Changes to an antibody Fv against an Acb2/Tad1 hairpin domain-containing protein

The target was an Acb2/Tad1 hairpin domain-containing protein.

Target sequence: MDNQHRKVSGYRELNQDEIDLMNRIKAKGAELLQLQAELEQALMQQVRIKAANALENTSDHAEYERFCSAEPLRWASIGKTDIQTGLMALVRAVAQPAGV

Starting Fv, numbered sequentially within VH and VL: VH: EVQLLESGGGLVQPGGSLRLSCAASGFTPSFYLESWVRQAPGKGLEWVSSILVRKGYTYYADSVKGRFTISRDNSKNTLYLQMNSLRAEDTAVYYCARLAAIPRGKGGLVSVWGQGTTVTVSS VL: QAVLTQPASLSASPGASASLTCTLRSGISVGSYYIYWYQQKPGSPPQYLLRYKSDSEKQQGSGVPSRFSGSKDASANAGILLISGLQSEDEADYYCMILHLLDGVFGGGTKLTVL

Predicted structure:
Amino acid sequence: MDNQHRKVSGYRELNQDEIDLMNRIKAKGAELLQLQAELEQALMQQVRIKAANALENTSDHAEYERFCSAEPLRWASIGKTDIQTGLMALVRAVAQPAGV
Amino acid sequence: EVQLLESGGGLVQPGGSLRLSCAASGFTPSFYLESWVRQAPGKGLEWVSSILVRKGYTYYADSVKGRFTISRDNSKNTLYLQMNSLRAEDTAVYYCARLAAIPRGKGGLVSVWGQGTTVTVSS
Amino acid sequence: QAVLTQPASLSASPGASASLTCTLRSGISVGSYYIYWYQQKPGSPPQYLLRYKSDSEKQQGSGVPSRFSGSKDASANAGILLISGLQSEDEADYYCMILHLLDGVFGGGTKLTVL
Repeated sequence: MDNQHRKVSGYRELNQDEIDLMNRIKAKGAELLQLQAELEQALMQQVRIKAANALENTSDHAEYERFCSAEPLRWASIGKTDIQTGLMALVRAVAQPAGV
Repeated sequence: EVQLLESGGGLVQPGGSLRLSCAASGFTPSFYLESWVRQAPGKGLEWVSSILVRKGYTYYADSVKGRFTISRDNSKNTLYLQMNSLRAEDTAVYYCARLAAIPRGKGGLVSVWGQGTTVTVSS
Repeated sequence: QAVLTQPASLSASPGASASLTCTLRSGISVGSYYIYWYQQKPGSPPQYLLRYKSDSEKQQGSGVPSRFSGSKDASANAGILLISGLQSEDEADYYCMILHLLDGVFGGGTKLTVL
């Protein structure tokens, strides 16, 4: 390969079915990332509710401890990263670039 | 006996920055809400920001979101408020407070306040 | 619309009772909250008095005399701080507060004068 232009070197032209599939992948990815954002918001709200209850009532402290020990916000953040990297891999599978 | 001592107040121009500190001594509960509350001259109390201690979740009044950052150094038992993009309406005495904690035993402390530190934002 | 409304001032005689109100705005029910009460004297920081949700869910601050008590008037959507046997040292500003989703929300305060 004697072409050294990175932006054009090794490009494969996608057919219409591949273009349509890539667009469907991106659309489903955007929907899933929106749902993940809604989950994070709901979990932040739950932190507020459960923490306020635990600060004011001894009987609510165990539920707050259970919630915190489950680390739901950390898992939601892991989920966001995994969705993004998974989408990158699917886009790559459609594009089939030469090399990285 | 629990004592909270604020520092870092002063005179600053609009658009400037200040960092407030609150050093705590004495008993520290395992679960409590640590807060900054301000009082403009001749005015009432206004909640500014809180941190839920141990987990580090932070909360802000709408009037300061994006400009102020609450943080805590647990090893120094010190609460901070980083104030950026200061405005004249931020002029107040700033109190460090434990607004809520579940009491342990009879007479446990729910709330304790520092002496306050004065912030003046003026050209 | 202020979330918590307190009258700006109240006067009462030594030995009498004072009833300080803290009214929640429409849309939030007094029954759902602990109402926190603070006393502030000139030149001093606020001091915690008590919190009240119900007769079975309340807490008096350490060293706060029993003549300070909390109650609620559900029909007025208000928390109440009752101070009985008023003494001259009770002259102060009084603030109510609720934890609304962990946001501290303060009333405007009531200046109590003991004549």

All structures and outcomes were computed rather than measured, and reflect how a prediction model judged each variant's interface.

VL Y36V with VL L102F made binding far less likely, by the model, than for the starting baseline. In CDR-L1, Y36 had hydrogen-bonded to target E56, while L102 in CDR-L3 had rested against target R48, A51 and A52. The variant could not be placed reliably, so its contacts were unknown. Valine lacks the bonding hydroxyl and phenylalanine may have crowded the target helix, but neither change was tested alone.

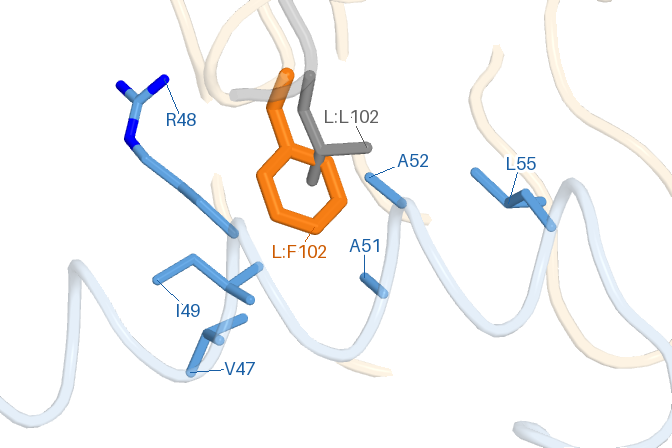
VL L102F, overlaid on the earlier pose near target R48, A51 and A52, with the old side chain gray, the new one orange and target residues blue. Dashes in these pictures mark polar contacts in a single prediction; the description keeps to bonds found in a majority of the models.

With VH S30D and VH K55H, the Fv was predicted to be more likely to bind. In CDR-H2, K55 had touched only target C68. Histidine kept that contact and added packing and a hydrogen bond with target Y64, a plausible source of the gain. CDR-H1 position 30 made no stable contact as either residue, and neighboring VH F31 lost target H61. Both changes entered the baseline.

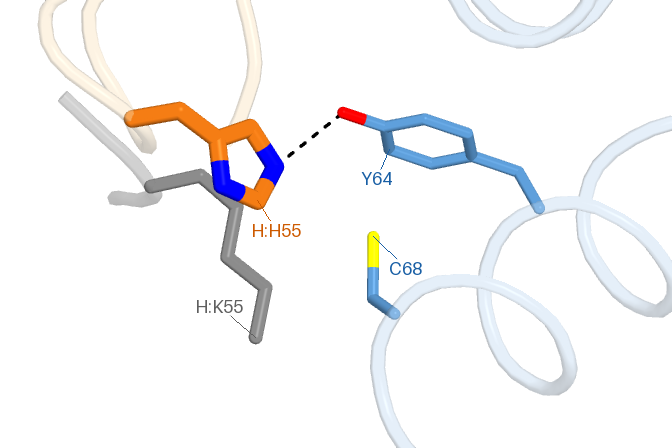
VH K55H beside target Y64 and C68.

VH F31N and VH H55L together raised the modelled likelihood of binding. In CDR-H1, F31 had covered target A51, A54, L55 and Y64, whereas asparagine had no lasting contact. VH L55 gave up the hydrogen bond but still lay against target Y64 and C68 and now reached V47, while VH R54 gained target C68. Leucine may have suited this largely nonpolar patch, although the contacts did not explain why the phenylalanine was dispensable. This design became the baseline.

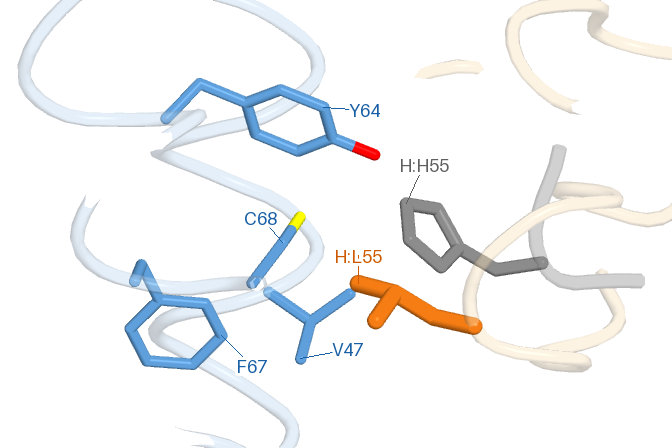
VH H55L among target V47, Y64, F67 and C68.

VH L55H with VH Y57F left the predicted chance of binding about the same. Histidine traded packing against target Y64 for a hydrogen bond to it, and VL E57 gained hydrogen bonds to target T58. At CDR-H2 position 57, phenylalanine met target M44, V47 and L73 just as tyrosine had, suggesting that the hydroxyl mattered little. Neither change was kept.

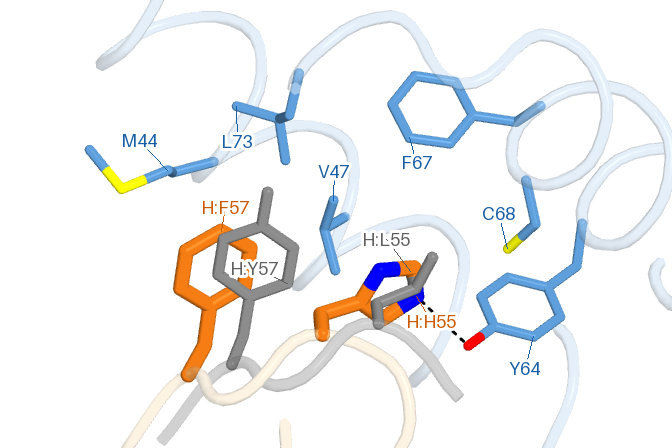
VH Y57F and VH L55H with target M44, V47, Y64, C68 and L73.

A design carrying VH R54M and VL L102E was far less likely to bind, by the model, and was dropped. In CDR-H2, R54 had formed a salt bridge with target E65, which methionine cannot make. VL L102E put a charge where leucine had met target A51 and A52, a probable cost even with target R48 nearby. No dependable pose emerged to support either explanation.

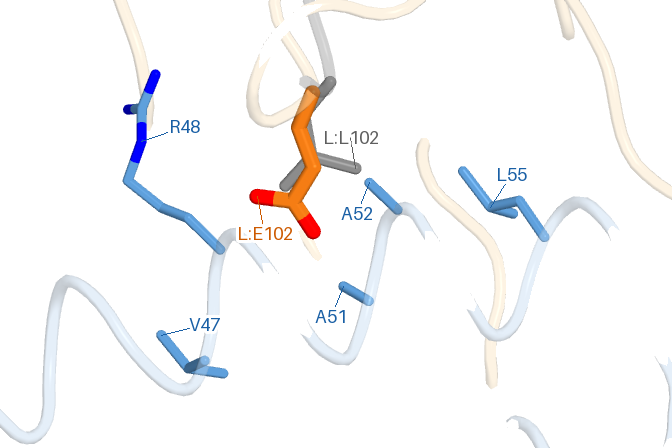
VL L102E near target R48, A51 and A52.

VH A100W plus VL K53R made no appreciable difference to the prediction. In CDR-H3, tryptophan packed against target L55, which alanine had only grazed, and VH Y32 gained target L55 and Y64. In CDR-L2, arginine kept lysine's hydrogen bond to target N57 but lost the one to the E56 backbone. Gains and losses may have cancelled, and the baseline stood.

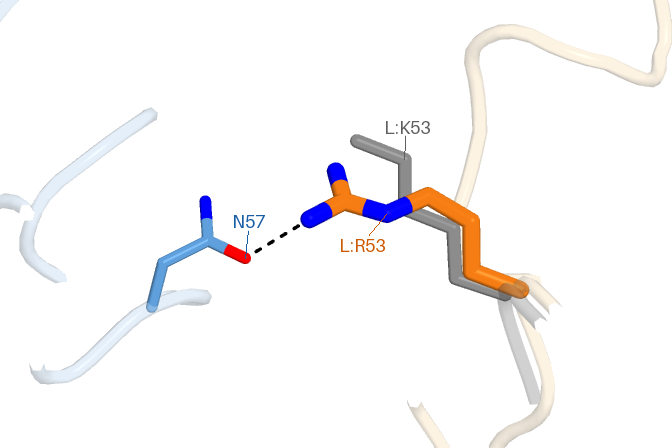
VL K53R beside target N57, with the old binder overlaid on the new pose.

VH R54N with VH Y57V was about as likely to bind as the baseline, by the model. Asparagine lost the salt bridge to target E65 and only brushed Y64 and C68. Valine retained target M44 and V47 but fell short of L73. The salt bridge thus appeared nonessential in this setting. The pair was not adopted.

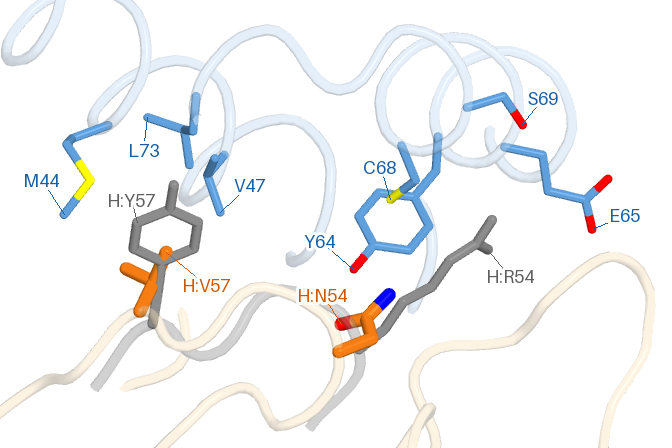
VH Y57V and VH R54N with target M44, V47, Y64, E65, C68 and L73.

Pairing VH Y57V with VH S111Q made binding more likely in the model. Valine again kept tyrosine's contacts with the nonpolar target residues M44 and V47 and let go of L73. CDR-H3 position 111 had no persistent contact before or after, so the contacts did not explain the gain. Retaining VH R54 may have let a benefit of valine show, or glutamine may have acted indirectly. Both changes were carried forward.

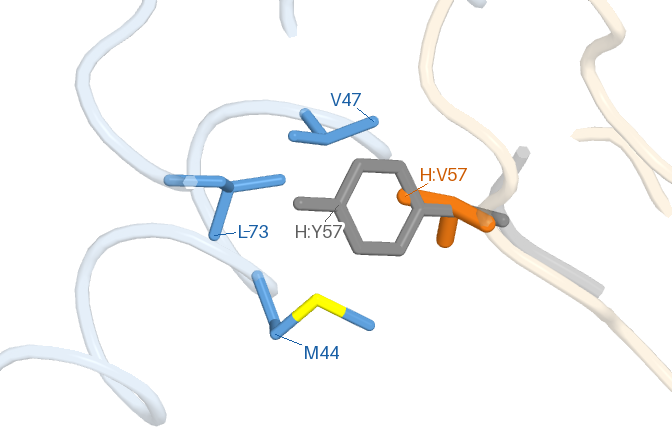
VH Y57V facing target M44, V47 and L73.

VH L55F and VL L102G sharply lowered the predicted likelihood of binding and were discarded. Phenylalanine added target Y64 and L73 to the V47 and C68 contacts that leucine made in this baseline, but the VH R54 salt bridge disappeared. Glycine scarcely reached target A52, where leucine had covered both A51 and A52. Uncovering those alanines, or crowding CDR-H2, may have outweighed the extra packing.

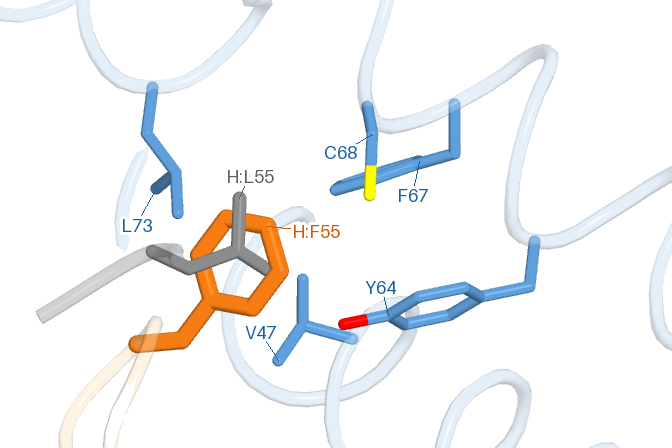
VH L55F among target V47, Y64, C68 and L73.

With VH V57F and VH Y59D, the model found binding much less likely. Phenylalanine added target L73 to valine's contacts, and in the same loop aspartate replaced tyrosine's packing against target R48 with a salt bridge. However, VL Y34 and VL K53 lost hydrogen bonds to target E56. The new charge pair may have added little, since VL D103 already paired with that arginine. The baseline was retained.

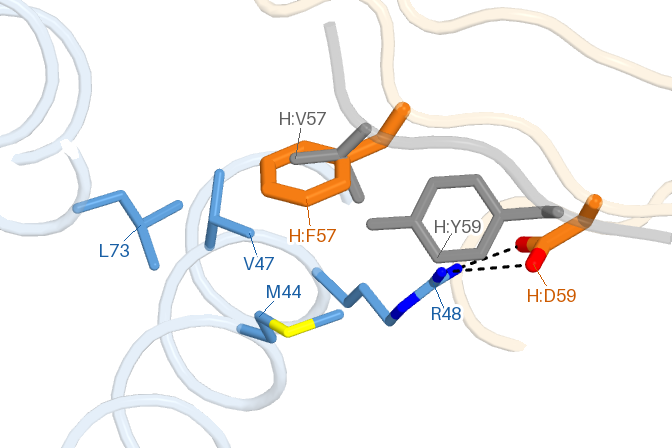
VH V57F and VH Y59D with target M44, V47, R48 and L73.

VL L101G with VL D103E, both in CDR-L3, left the modelled likelihood of binding essentially unchanged. Glycine lost leucine's packing against target R48 but preserved the backbone hydrogen bond, and glutamate maintained aspartate's salt bridge to the same residue. These polar links seemed to matter more than the exact side chains. The changes were not taken up.

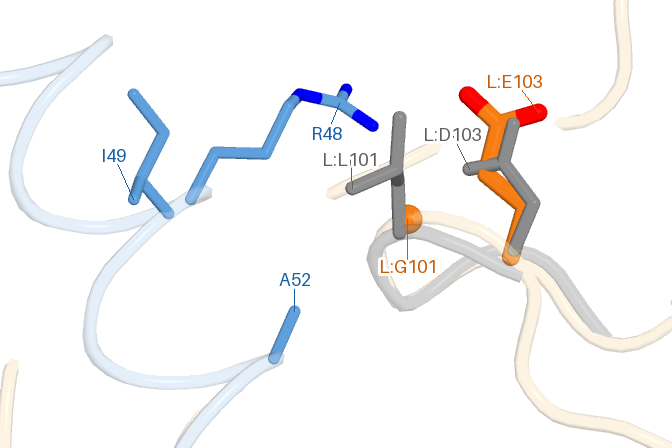
VL L101G and VL D103E near target R48, I49 and A52.

VH Y59V plus VL E57Y gave a design far less likely to bind, by the model, which was set aside. Valine still touched target R48, but that arginine now bonded to the VH T58 backbone and lost both VL L101 and VL D103. CDR-L2 position 57 merely exchanged a marginal contact with target T58 for one with N57. Separation of target R48 from CDR-L3 was therefore the more plausible cause.

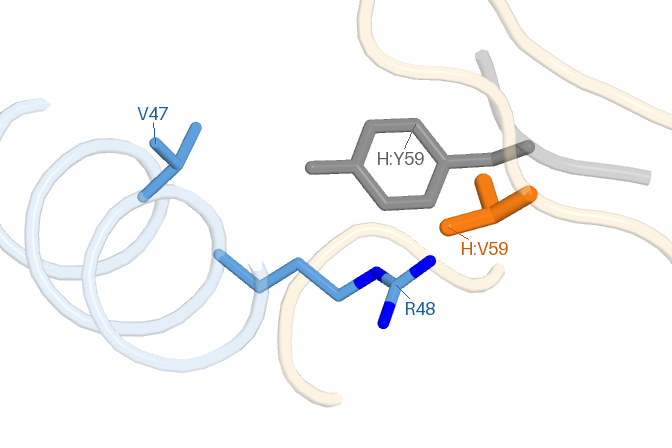
VH Y59V beside target V47 and R48.

VH I102V and VL K53R reduced the predicted chance of binding. In CDR-H3, isoleucine had spanned target A51, A54, L55 and Y64, while the shorter valine reached only A54 and L55. VH P103 also lost target H61. Arginine made neither of lysine's hydrogen bonds to target E56 and N57, although VL Y36 gained one to E56. Either change could have been responsible, and neither was kept.

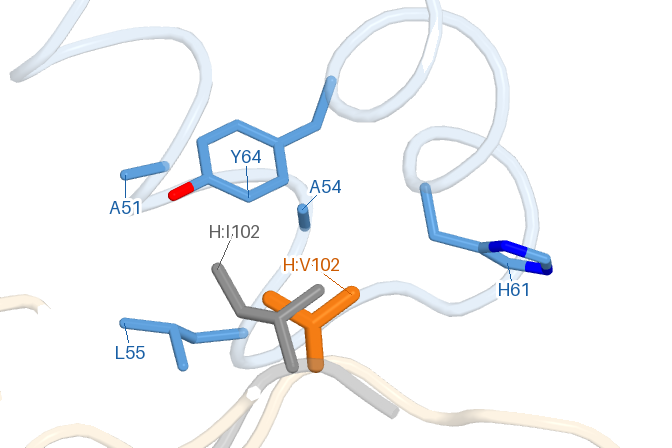
VH I102V among target A51, A54, L55, H61 and Y64.

For VH Y59W with VH I102S, binding was computed to be far less likely. Tryptophan, like tyrosine, lay against target R48, but the small, polar serine held none of isoleucine's contacts. The Fv shifted on the target, and VL Y34 and VL K53 lost hydrogen bonds to target E56, consistent with removal of a hydrophobic anchor. The baseline stayed in place.

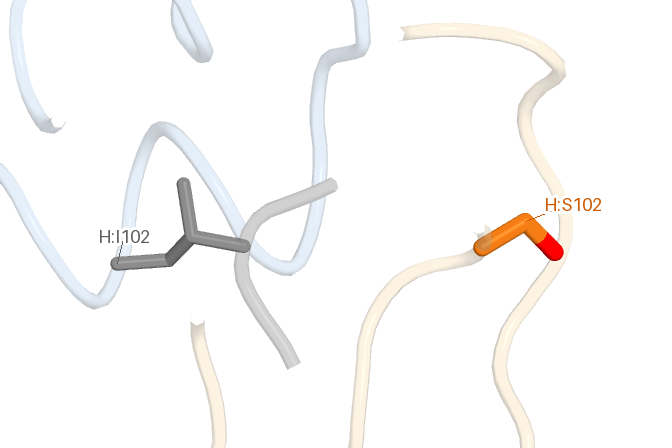
VH I102S, with the old binder overlaid on the new pose and no target residue close enough to draw.

VL S32H with VL E57H was about as likely to bind as the baseline, according to the model. Before and after, CDR-L1 position 32 only skimmed target E56 and CDR-L2 position 57 only skimmed target T58, suggesting that both were peripheral. Neither change was retained.

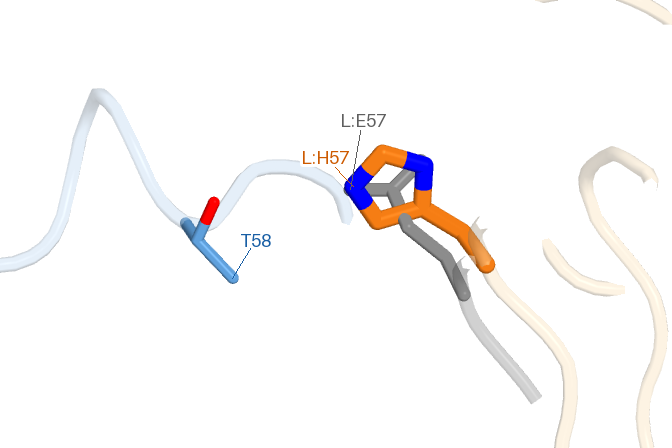
VL E57H near target T58.

The best design carried VH S30D, F31N, K55L, Y57V and S111Q with an unchanged VL. By the model, it was far more likely to bind than the starting Fv, and its interface was predicted with confidence.

Best design: VH: EVQLLESGGGLVQPGGSLRLSCAASGFTPDNYLESWVRQAPGKGLEWVSSILVRLGVTYYADSVKGRFTISRDNSKNTLYLQMNSLRAEDTAVYYCARLAAIPRGKGGLVQVWGQGTTVTVSS VL: QAVLTQPASLSASPGASASLTCTLRSGISVGSYYIYWYQQKPGSPPQYLLRYKSDSEKQQGSGVPSRFSGSKDASANAGILLISGLQSEDEADYYCMILHLLDGVFGGGTKLTVL

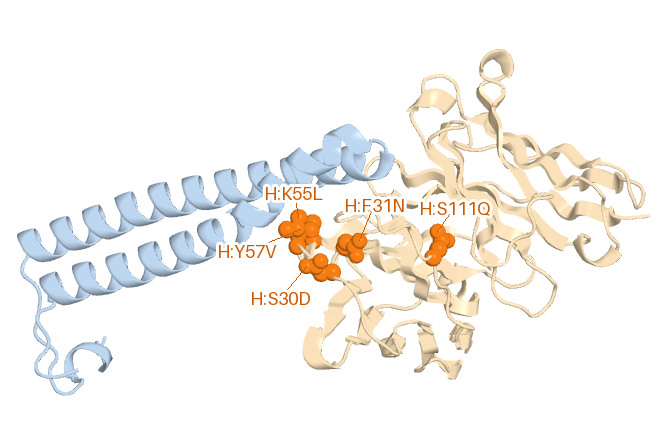
The final complex, with the target pale blue, the binder pale orange and side chains that differ from the start as orange spheres.

Because changes came in pairs, individual preferences remained inferences. The predictions favored aliphatic cover for the target's nonpolar helical surface: VH I102 on target A51, A54, L55 and Y64, VL L102 on target A51 and A52, VH L55 on target V47 and C68, and VH V57 on target M44 and V47. Around these, they favored holding target R48 with VH Y59, the VL 101 backbone and an acidic residue at VL 103, along with hydrogen bonds from VL Y34 and VL K53 to the target's E56–N57 segment. The salt bridge from VH R54 to target E65 appeared less critical. They argued against shortening VH I102, replacing VL L102 with an aromatic residue, an acid or glycine, and substituting VH Y59, since every design containing such a change was predicted to be less likely to bind.